# Fitting a nanobody to the helices of FliT

The helical site on the flagellar protein FliT from Clostridium poses a mixed chemical problem. Greasy isoleucines lie among lysines, glutamates and other polar residues, so a binder must cover hydrocarbon while accommodating nearby charges that are costly to strip of water.

Target sequence: MNELLKEYKDTSLSMVEKVKREEDISSFLKKRDSIINEINSLDIDKQIICDEIKALNIIEIEDELEKLIKNNMLNVKKEIKKIKQSREAYKRYADFNGNALIFSTKR

Starting nanobody: QWQLVESGGGLVQAGGSLRLSCTASGFDLSIFIMGWYRQTAGNEREWVAFINRLGNTDYADSVKGRFTISRDNAKNTVYLQMNSLKPEDTAVYYCAASLLLGFPPSWGQGTPVTVSS

Co-folded model of the target and the binder:
Amino acid sequence: MNELLKEYKDTSLSMVEKVKREEDISSFLKKRDSIINEINSLDIDKQIICDEIKALNIIEIEDELEKLIKNNMLNVKKEIKKIKQSREAYKRYADFNGNALIFSTKR
Amino acid sequence: QWQLVESGGGLVQAGGSLRLSCTASGFDLSIFIMGWYRQTAGNEREWVAFINRLGNTDYADSVKGRFTISRDNAKNTVYLQMNSLKPEDTAVYYCAASLLLGFPPSWGQGTPVTVSS
């Protein structure tokens, strides 16, 4: 049993819930990176790691997380567009606080 | 044993096109995130493009609109179509396979690309 991969899985499940609530996941991303670094330091055969990732259903969780993050990024883009359109109407009177990019999936 | 083998590199004039291929053996690339990296002498490998299990793609800003990554799971192969090539695209191009983001990828041997002016 690989306890590090179980911790990775649990962290990823928590991230899914956070993304559904449009909450920040930055600390969870750092935690996953730390877990990955620990796994890499153990110099385990790649096939063994691959087989355990499959057995824990981590691939399915990662795919769900990516879909949720992508949907949130599209919603953020729509909201930014609405703010820009409103700013064209109010440009003489108010300065709107601009963009809030809540999540990034690439780091 | 897992292997990635790149092909399709070579010498091309600026403005030209090349298609790189990367074929996997010993594993099924369909469940992997596939990517292309490039490296010039004395520098670290630079990320170029990714394609995930769902077919979603992303590109480095320096290649957006010019490069296209695709995959053919039936042939266990990933491609990089490179159009409107520039001298700064000159590098050794590496194929990479990773099961999860942040895990160290399995690397190919690299295929050199030279873009002359």

Every structure and outcome here is computed, so each verdict comes from a model and not from an experiment. Numbering runs sequentially along each chain, without an antibody scheme, and residues belong to the nanobody unless assigned to FliT or the target. Each variant is made from and compared with the incumbent, the best design so far, and its mutations carry forward only if it takes that place.

## Leu100 to Lys

What happens when Leu100 in CDR3 becomes Lys?

Prediction: The variant scores below the starting design. Leucine nestles against FliT's Tyr8, Ile53, Ile58 and Glu62, whereas lysine yields no reliable model of the complex. Burying a charge in this mostly nonpolar patch is probably costly.

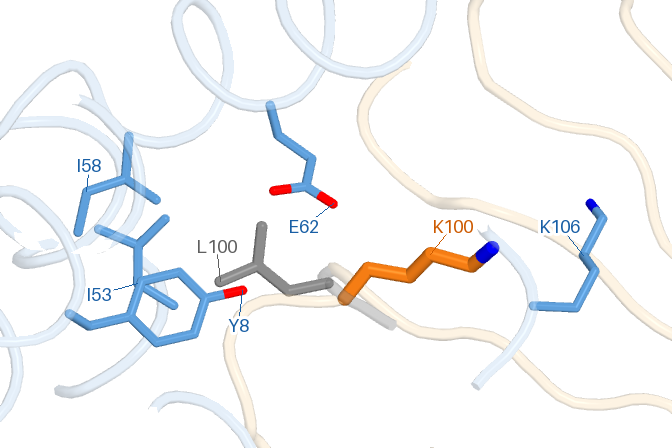
Leu100 to Lys, laid onto the earlier pose near target Tyr8, Ile53, Ile58 and Glu62, with the old side chain gray, the new one orange and target residues blue. Dashes in these pictures mark polar contacts in a single prediction; some don't hold up in repeat predictions, and the text doesn't count them.

## Arg53 to Lys

How does Arg53 to Lys in CDR2 fare?

Prediction: Predicted affinity decreases. Arginine rests on target Ile59 and forms a salt bridge with target Asp63, but the lysine variant cannot be placed with confidence. Positive charge alone seems insufficient, perhaps because arginine's reach and flat guanidinium group matter too.

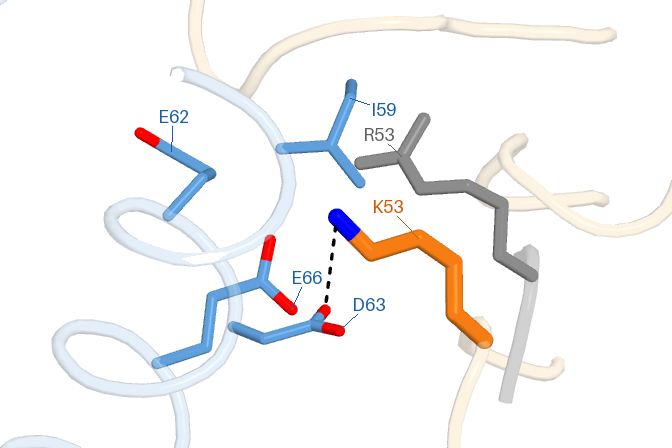
Arg53 to Lys, with target Ile59, Glu62, Asp63 and Glu66.

## Leu100 to Pro

What if Leu100 in CDR3 becomes Pro?

Prediction: Predicted affinity is about the same. The pose shifts, and proline trades leucine's contacts for target Ile59. Gains elsewhere, including a salt bridge from Asp28 to target Lys54, may offset framework Trp2 losing target Gln47 and Cys50. Leucine itself is therefore replaceable here, though the incumbent keeps it.

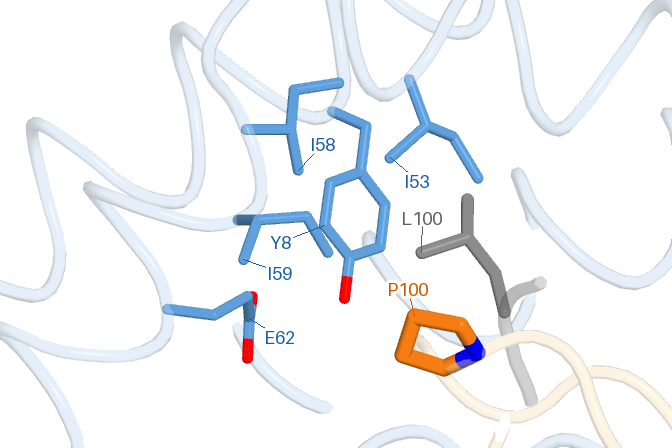
Leu100 to Pro, with target Tyr8, Ile53, Ile58 and Ile59.

## Asn52 to Gln

What does lengthening Asn52 to Gln do in CDR2?

Prediction: The variant scores level with the incumbent. A hydrogen bond to target Glu66 gives way to packing against it. In the shifted pose, Asn56 and the Leu54 backbone hydrogen-bond to that glutamate, which may compensate.

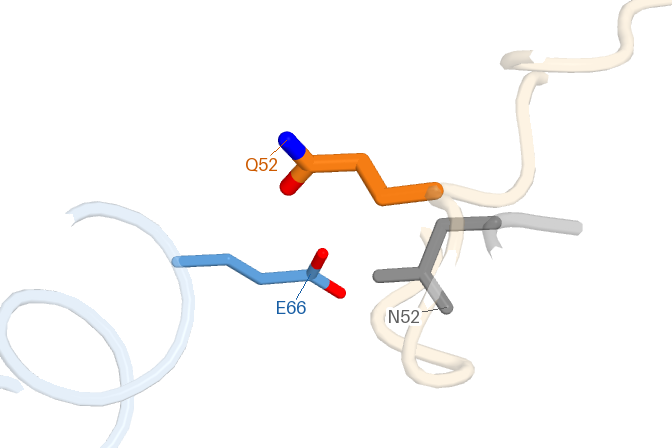
Asn52 to Gln beside target Glu66.

## Leu99 to Gly

How does the design respond to Leu99 to Gly in CDR3?

Prediction: Predicted affinity is far lower. Leucine covers target Cys50 and Ile53, and with glycine no dependable pose emerges. Removing the side chain probably sacrifices hydrophobic packing and may also loosen the loop.

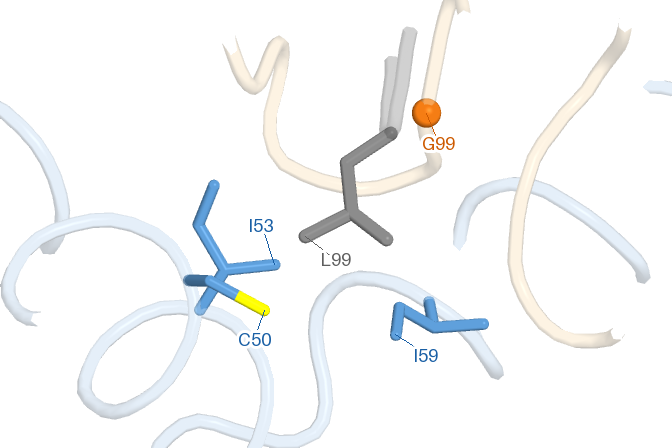
Leu99 to Gly, laid onto the earlier pose near target Cys50, Ile53 and Ile59.

## Asp58 to Glu

What follows from Asp58 to Glu in CDR2?

Prediction: Predicted affinity is essentially unchanged. Although the pose moves, neither acid keeps a lasting contact with FliT, so the extra methylene appears to have little to act on.

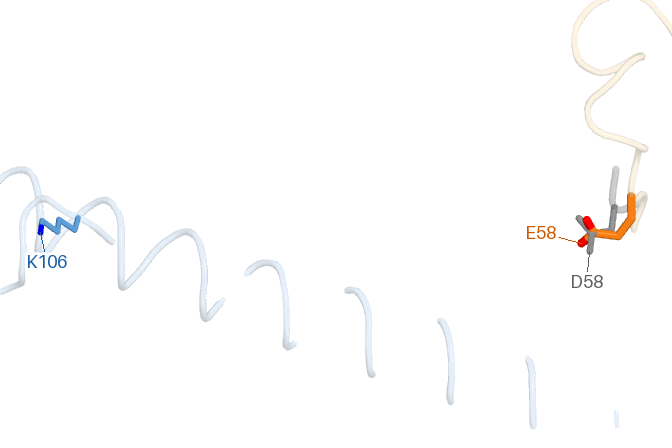
Asp58 to Glu, with target Lys106.

## Asp58 to Asn and Phe103 to Leu

How do Asp58 to Asn in CDR2 and Phe103 to Leu in CDR3 fare together?

Prediction: The pair scores above the starting design and becomes the incumbent. Position 58 loses its charge and still has no steady partner. Phenylalanine at 103 touches target Ile36 and Ile53, leucine keeps only the former, and the Gly102 backbone gains a hydrogen bond to target Asn40. The smaller side chain may let the loop settle, but neither mutation can be credited alone.

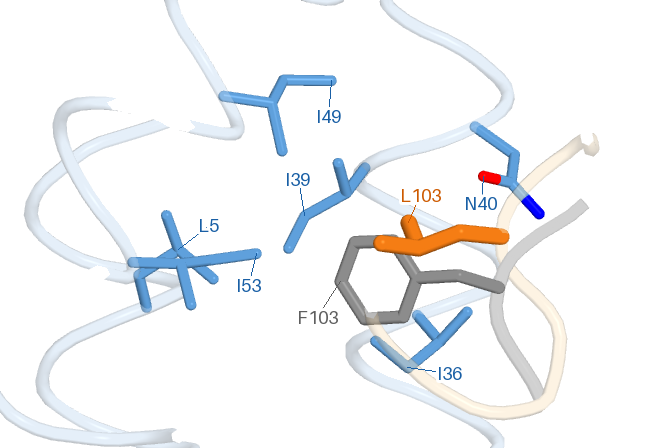
Phe103 to Leu, with target Ile36, Asn40 and Ile53.

## Arg53 to His and Leu99 to Phe

What comes of combining Arg53 to His in CDR2 with Leu99 to Phe in CDR3?

Prediction: Predicted affinity decreases sharply. In the incumbent, Arg53 pairs with target Asp63 and Leu99 lies on target Cys50 and Ile53, while the variant has no trustworthy pose. A short, mostly neutral histidine may forfeit the salt bridge, and phenylalanine may crowd its site, but the effects cannot be separated.

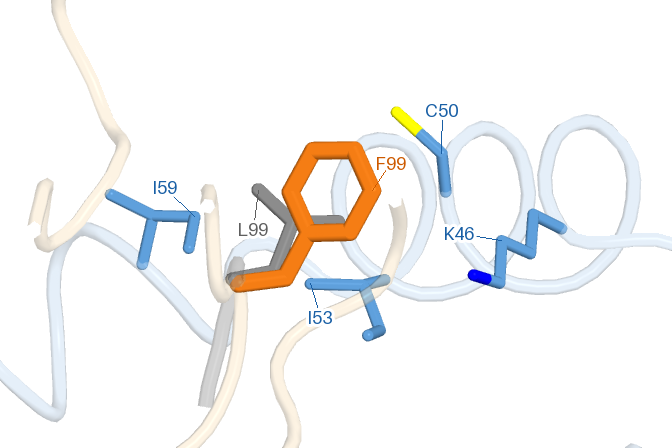
Leu99 to Phe, laid onto the earlier pose near target Lys46, Cys50 and Ile53.

## Leu103 to Glu

What is the effect of Leu103 to Glu in CDR3?

Prediction: This variant scores far below the incumbent. Leucine sits against target Ile36, which glutamate only grazes. The pose shifts, Leu100 leaves target Ile58, and the loop loses backbone hydrogen bonds to target Asn40 and Lys46. A carboxylate probably fits poorly among these isoleucines and unsettles its neighbours.

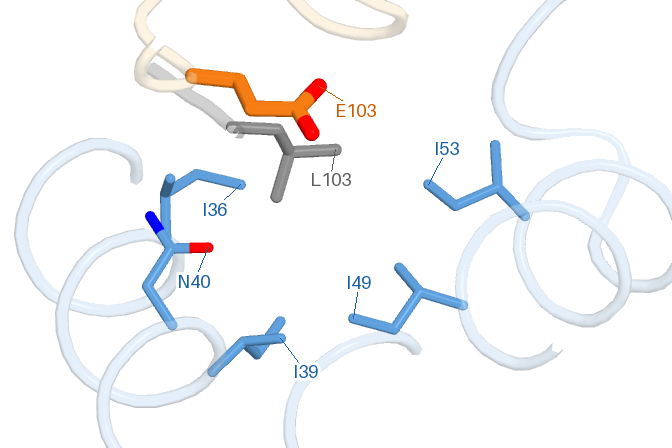
Leu103 to Glu, with target Ile36, Ile39, Ile49 and Ile53.

## Asn52 to Thr

What if Asn52 in CDR2 becomes Thr?

Prediction: Predicted affinity increases, and Thr52 is carried forward. In a shifted pose, threonine keeps the hydrogen bond to target Glu66 and adds packing against it. Its hydroxyl and methyl groups seem to do both jobs, where asparagine and glutamine each manage one.

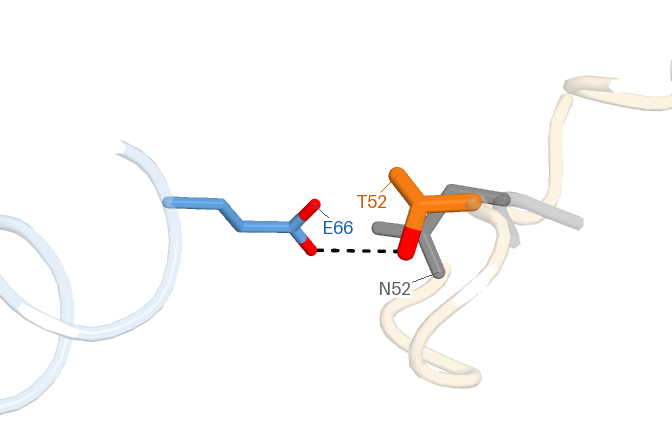
Asn52 to Thr beside target Glu66.

## Leu101 to Pro

How does Leu101 to Pro in CDR3 compare?

Prediction: It scores above the incumbent and replaces it. Leucine merely brushes target Ile36, and proline is similarly light on FliT's Tyr8, Arg32, Ile36 and Glu62. Elsewhere, target Lys46 gains packing from Trp2 and a hydrogen bond from Ser106. Direct contacts explain little, so proline may act by stiffening the loop in a suitable shape.

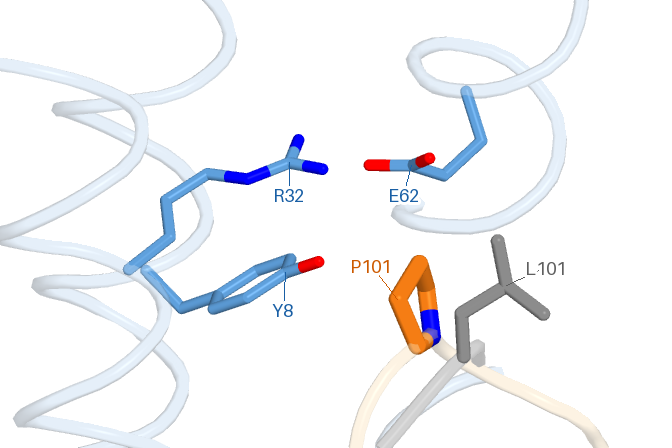
Leu101 to Pro, with target Tyr8, Arg32 and Glu62.

## Ile31 to Leu and Thr52 to Ser

What do Ile31 to Leu in CDR1 and Thr52 to Ser in CDR2 do together?

Prediction: Predicted affinity holds about steady, and the incumbent stays. Either residue at 31 lies against target Lys54 and Ile59. The pose shifts, and serine keeps the hydrogen bond to target Glu66 without threonine's packing. That packing appears dispensable, at least alongside Leu31.

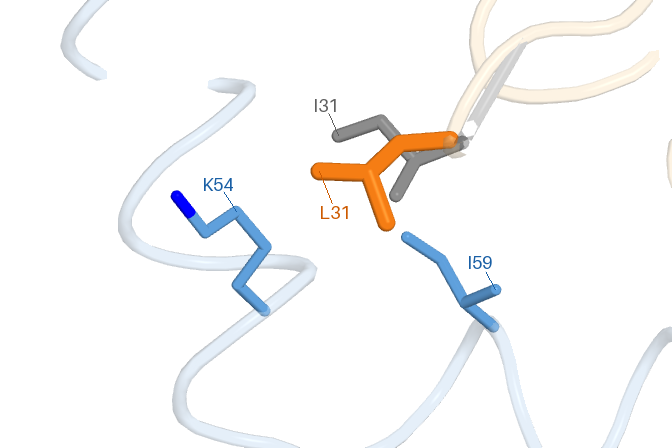
Ile31 to Leu near target Lys54 and Ile59, with the old binder laid onto the new pose.

## Leu99 to Val

What does shortening Leu99 to Val do in CDR3?

Prediction: The two designs score about alike. Valine keeps target Ile53 and exchanges target Cys50 for Ile59, while Trp2 and Ser106 lose their hydrogen bonds to FliT. Unlike glycine, a small branched side chain apparently supplies enough nonpolar surface.

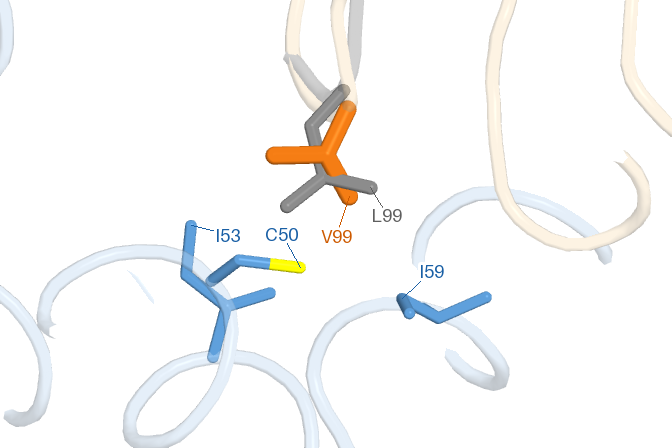
Leu99 to Val, with target Cys50, Ile53 and Ile59.

## Ser106 to Lys

What happens with Ser106 to Lys at the end of CDR3?

Prediction: Predicted affinity is lower. Serine hydrogen-bonds to target Lys46, whereas the new lysine finds no stable partner, and Trp2 also loses its packing on that target residue. Repulsion between the two positive charges is a plausible cause.

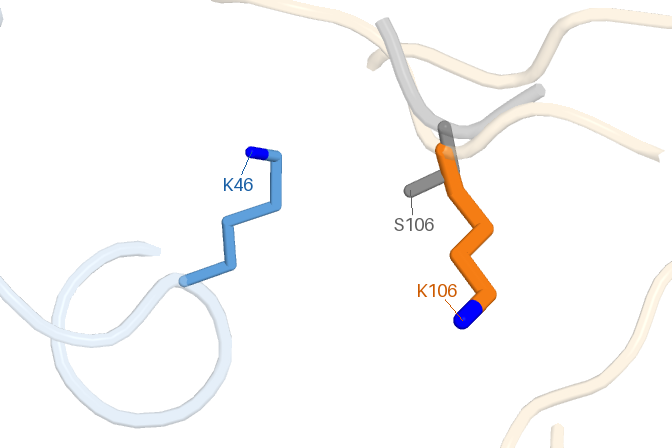
Ser106 to Lys beside target Lys46.

## Arg53 to Tyr and Leu54 to Val

How do the adjacent CDR2 mutations Arg53 to Tyr and Leu54 to Val fare?

Prediction: Together they score far below the incumbent. Tyrosine still meets target Ile59 but loses the salt bridge to target Asp63. Leucine spans FliT's Asp63, Glu66 and Lys67, while valine, in the shifted pose, reaches only the aspartate. Lost charge pairing and reduced coverage may both contribute.

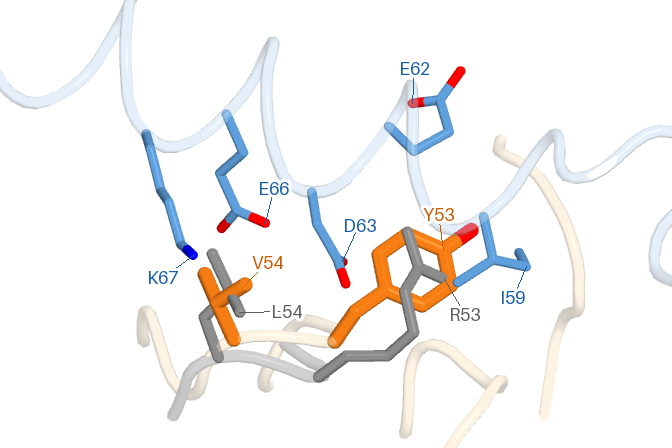
Arg53 to Tyr and Leu54 to Val, with target Ile59, Asp63, Glu66 and Lys67.

## Pro104 to Gln

What follows when Pro104 in CDR3 becomes Gln?

Prediction: Predicted affinity is higher, making this the incumbent. Proline's packing against target Asn40 is replaced by a backbone hydrogen bond, and Leu100 now reaches target Ile36. Glutamine has the backbone NH and freedom that proline lacks, so the benefit may come from the main chain more than from the side-chain amide.

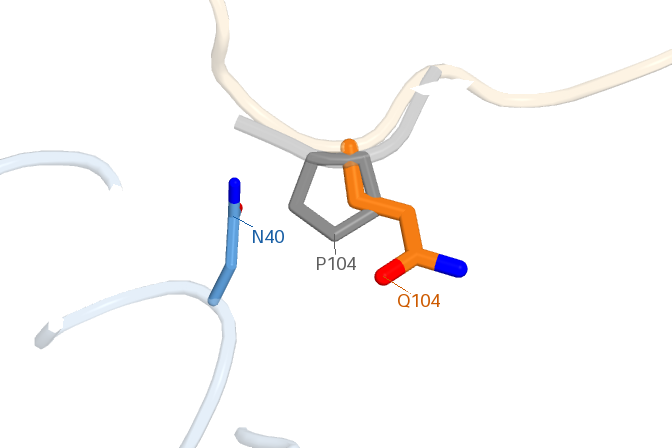
Pro104 to Gln near target Asn40, with the old binder laid onto the new pose.

## Phe50 to Asn

What is the effect of Phe50 to Asn in CDR2?

Prediction: Predicted affinity hardly moves, and Phe50 stays. The ring lies over target Asn97 and Gly98, while asparagine makes no persistent contact. Aromatic packing on this small, polar stretch seems to contribute little.

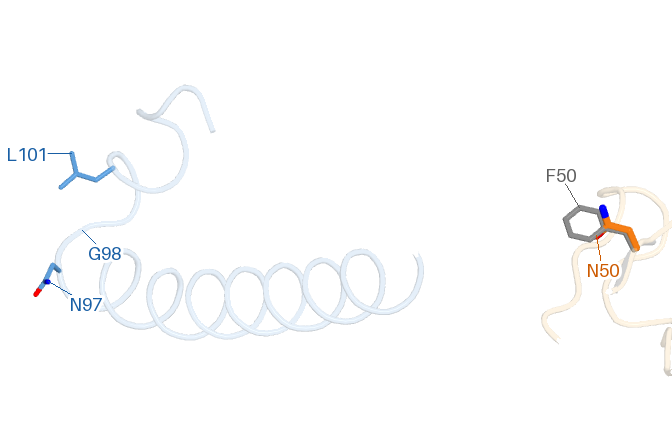
Phe50 to Asn, with target Asn97, Gly98 and Leu101.

## Leu103 to Trp and Ser106 to Glu

How does CDR3 respond to Leu103 to Trp with Ser106 to Glu?

Prediction: Predicted affinity decreases. Tryptophan extends beyond target Ile36 to FliT's Leu5, Ile39, Ile49 and Ile53, and glutamate adds a salt bridge to serine's packing on target Lys46. However, Gln104 and Pro105 lose their backbone hydrogen bonds to target Asn40 and Lys46, and Leu100 leaves target Ile36. These losses may outweigh the new contacts, though neither mutation can be blamed alone.

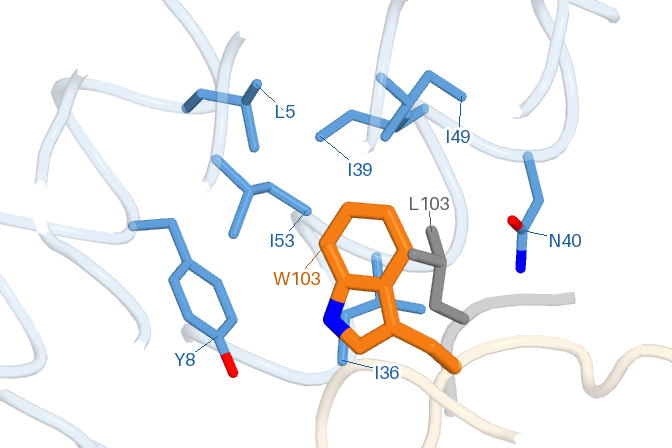
Leu103 to Trp, with target Leu5, Ile36, Ile39, Ile49 and Ile53.

## Gly102 to Lys

What if Gly102 in CDR3 becomes Lys?

Prediction: The variant roughly ties with the incumbent and is not kept. The backbone hydrogen bond to target Asn40 survives, and lysine adds packing and a salt bridge with target Asp33. The cost of desolvating and ordering a long charged side chain may cancel that gain.

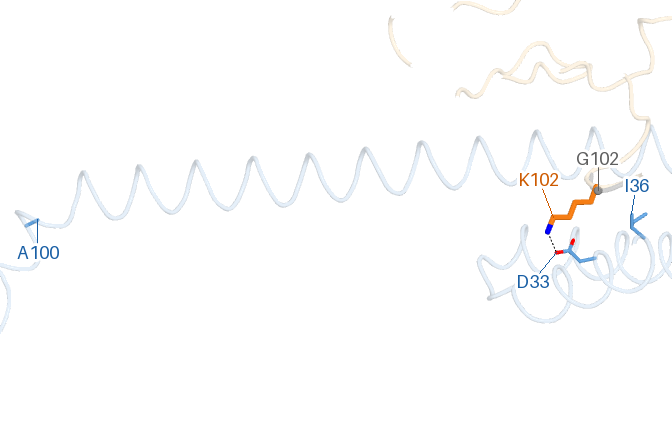
Gly102 to Lys, with target Asp33, Ile36 and Ala100.

## Which design ranks best?

The best design combines Asn52 to Thr, Asp58 to Asn, Leu101 to Pro, Phe103 to Leu and Pro104 to Gln. It scores far above the start, and its interface is modelled with confidence.

Final nanobody: QWQLVESGGGLVQAGGSLRLSCTASGFDLSIFIMGWYRQTAGNEREWVAFITRLGNTNYADSVKGRFTISRDNAKNTVYLQMNSLKPEDTAVYYCAASLLPGLQPSWGQGTPVTVSS

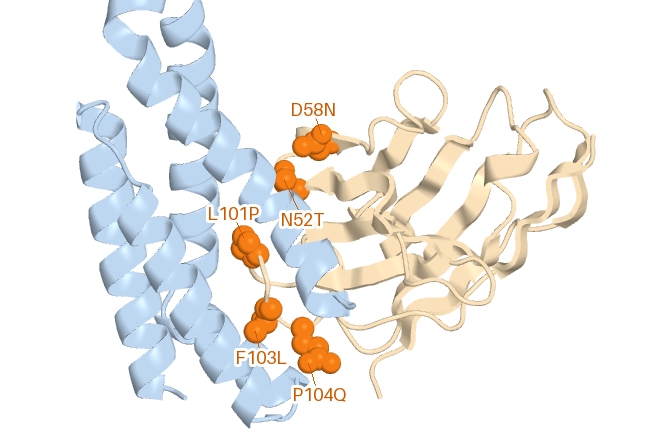
The final complex, with FliT pale blue, the nanobody pale orange and the side chains that differ from the start as orange spheres.

## What does FliT want from a binder?

The predictions favor moderately sized nonpolar side chains where CDR3 meets FliT's isoleucines: Leu99 on target Cys50 and Ile53, Leu100 among target Tyr8, Ile36, Ile53 and Ile58, and Leu103 on target Ile36. Valine is tolerated at 99 and proline at 100. They also favor Pro101 and Gln104, in a loop whose backbone hydrogen-bonds to target Asn40 and Lys46.

In CDR2, they favor partners for the target's acidic stretch: arginine at 53 for target Asp63, a small hydroxyl-bearing residue at 52 for target Glu66, and Leu54 lying across both. Every variant that replaces Arg53 scores below its incumbent, although only lysine is tested alone.

The changes to avoid are lysine at 100 or 106, glutamate at 103 and glycine at 99. Extra salt bridges or bulk do not necessarily raise predicted affinity, particularly when the loop's backbone hydrogen bonds are lost in exchange.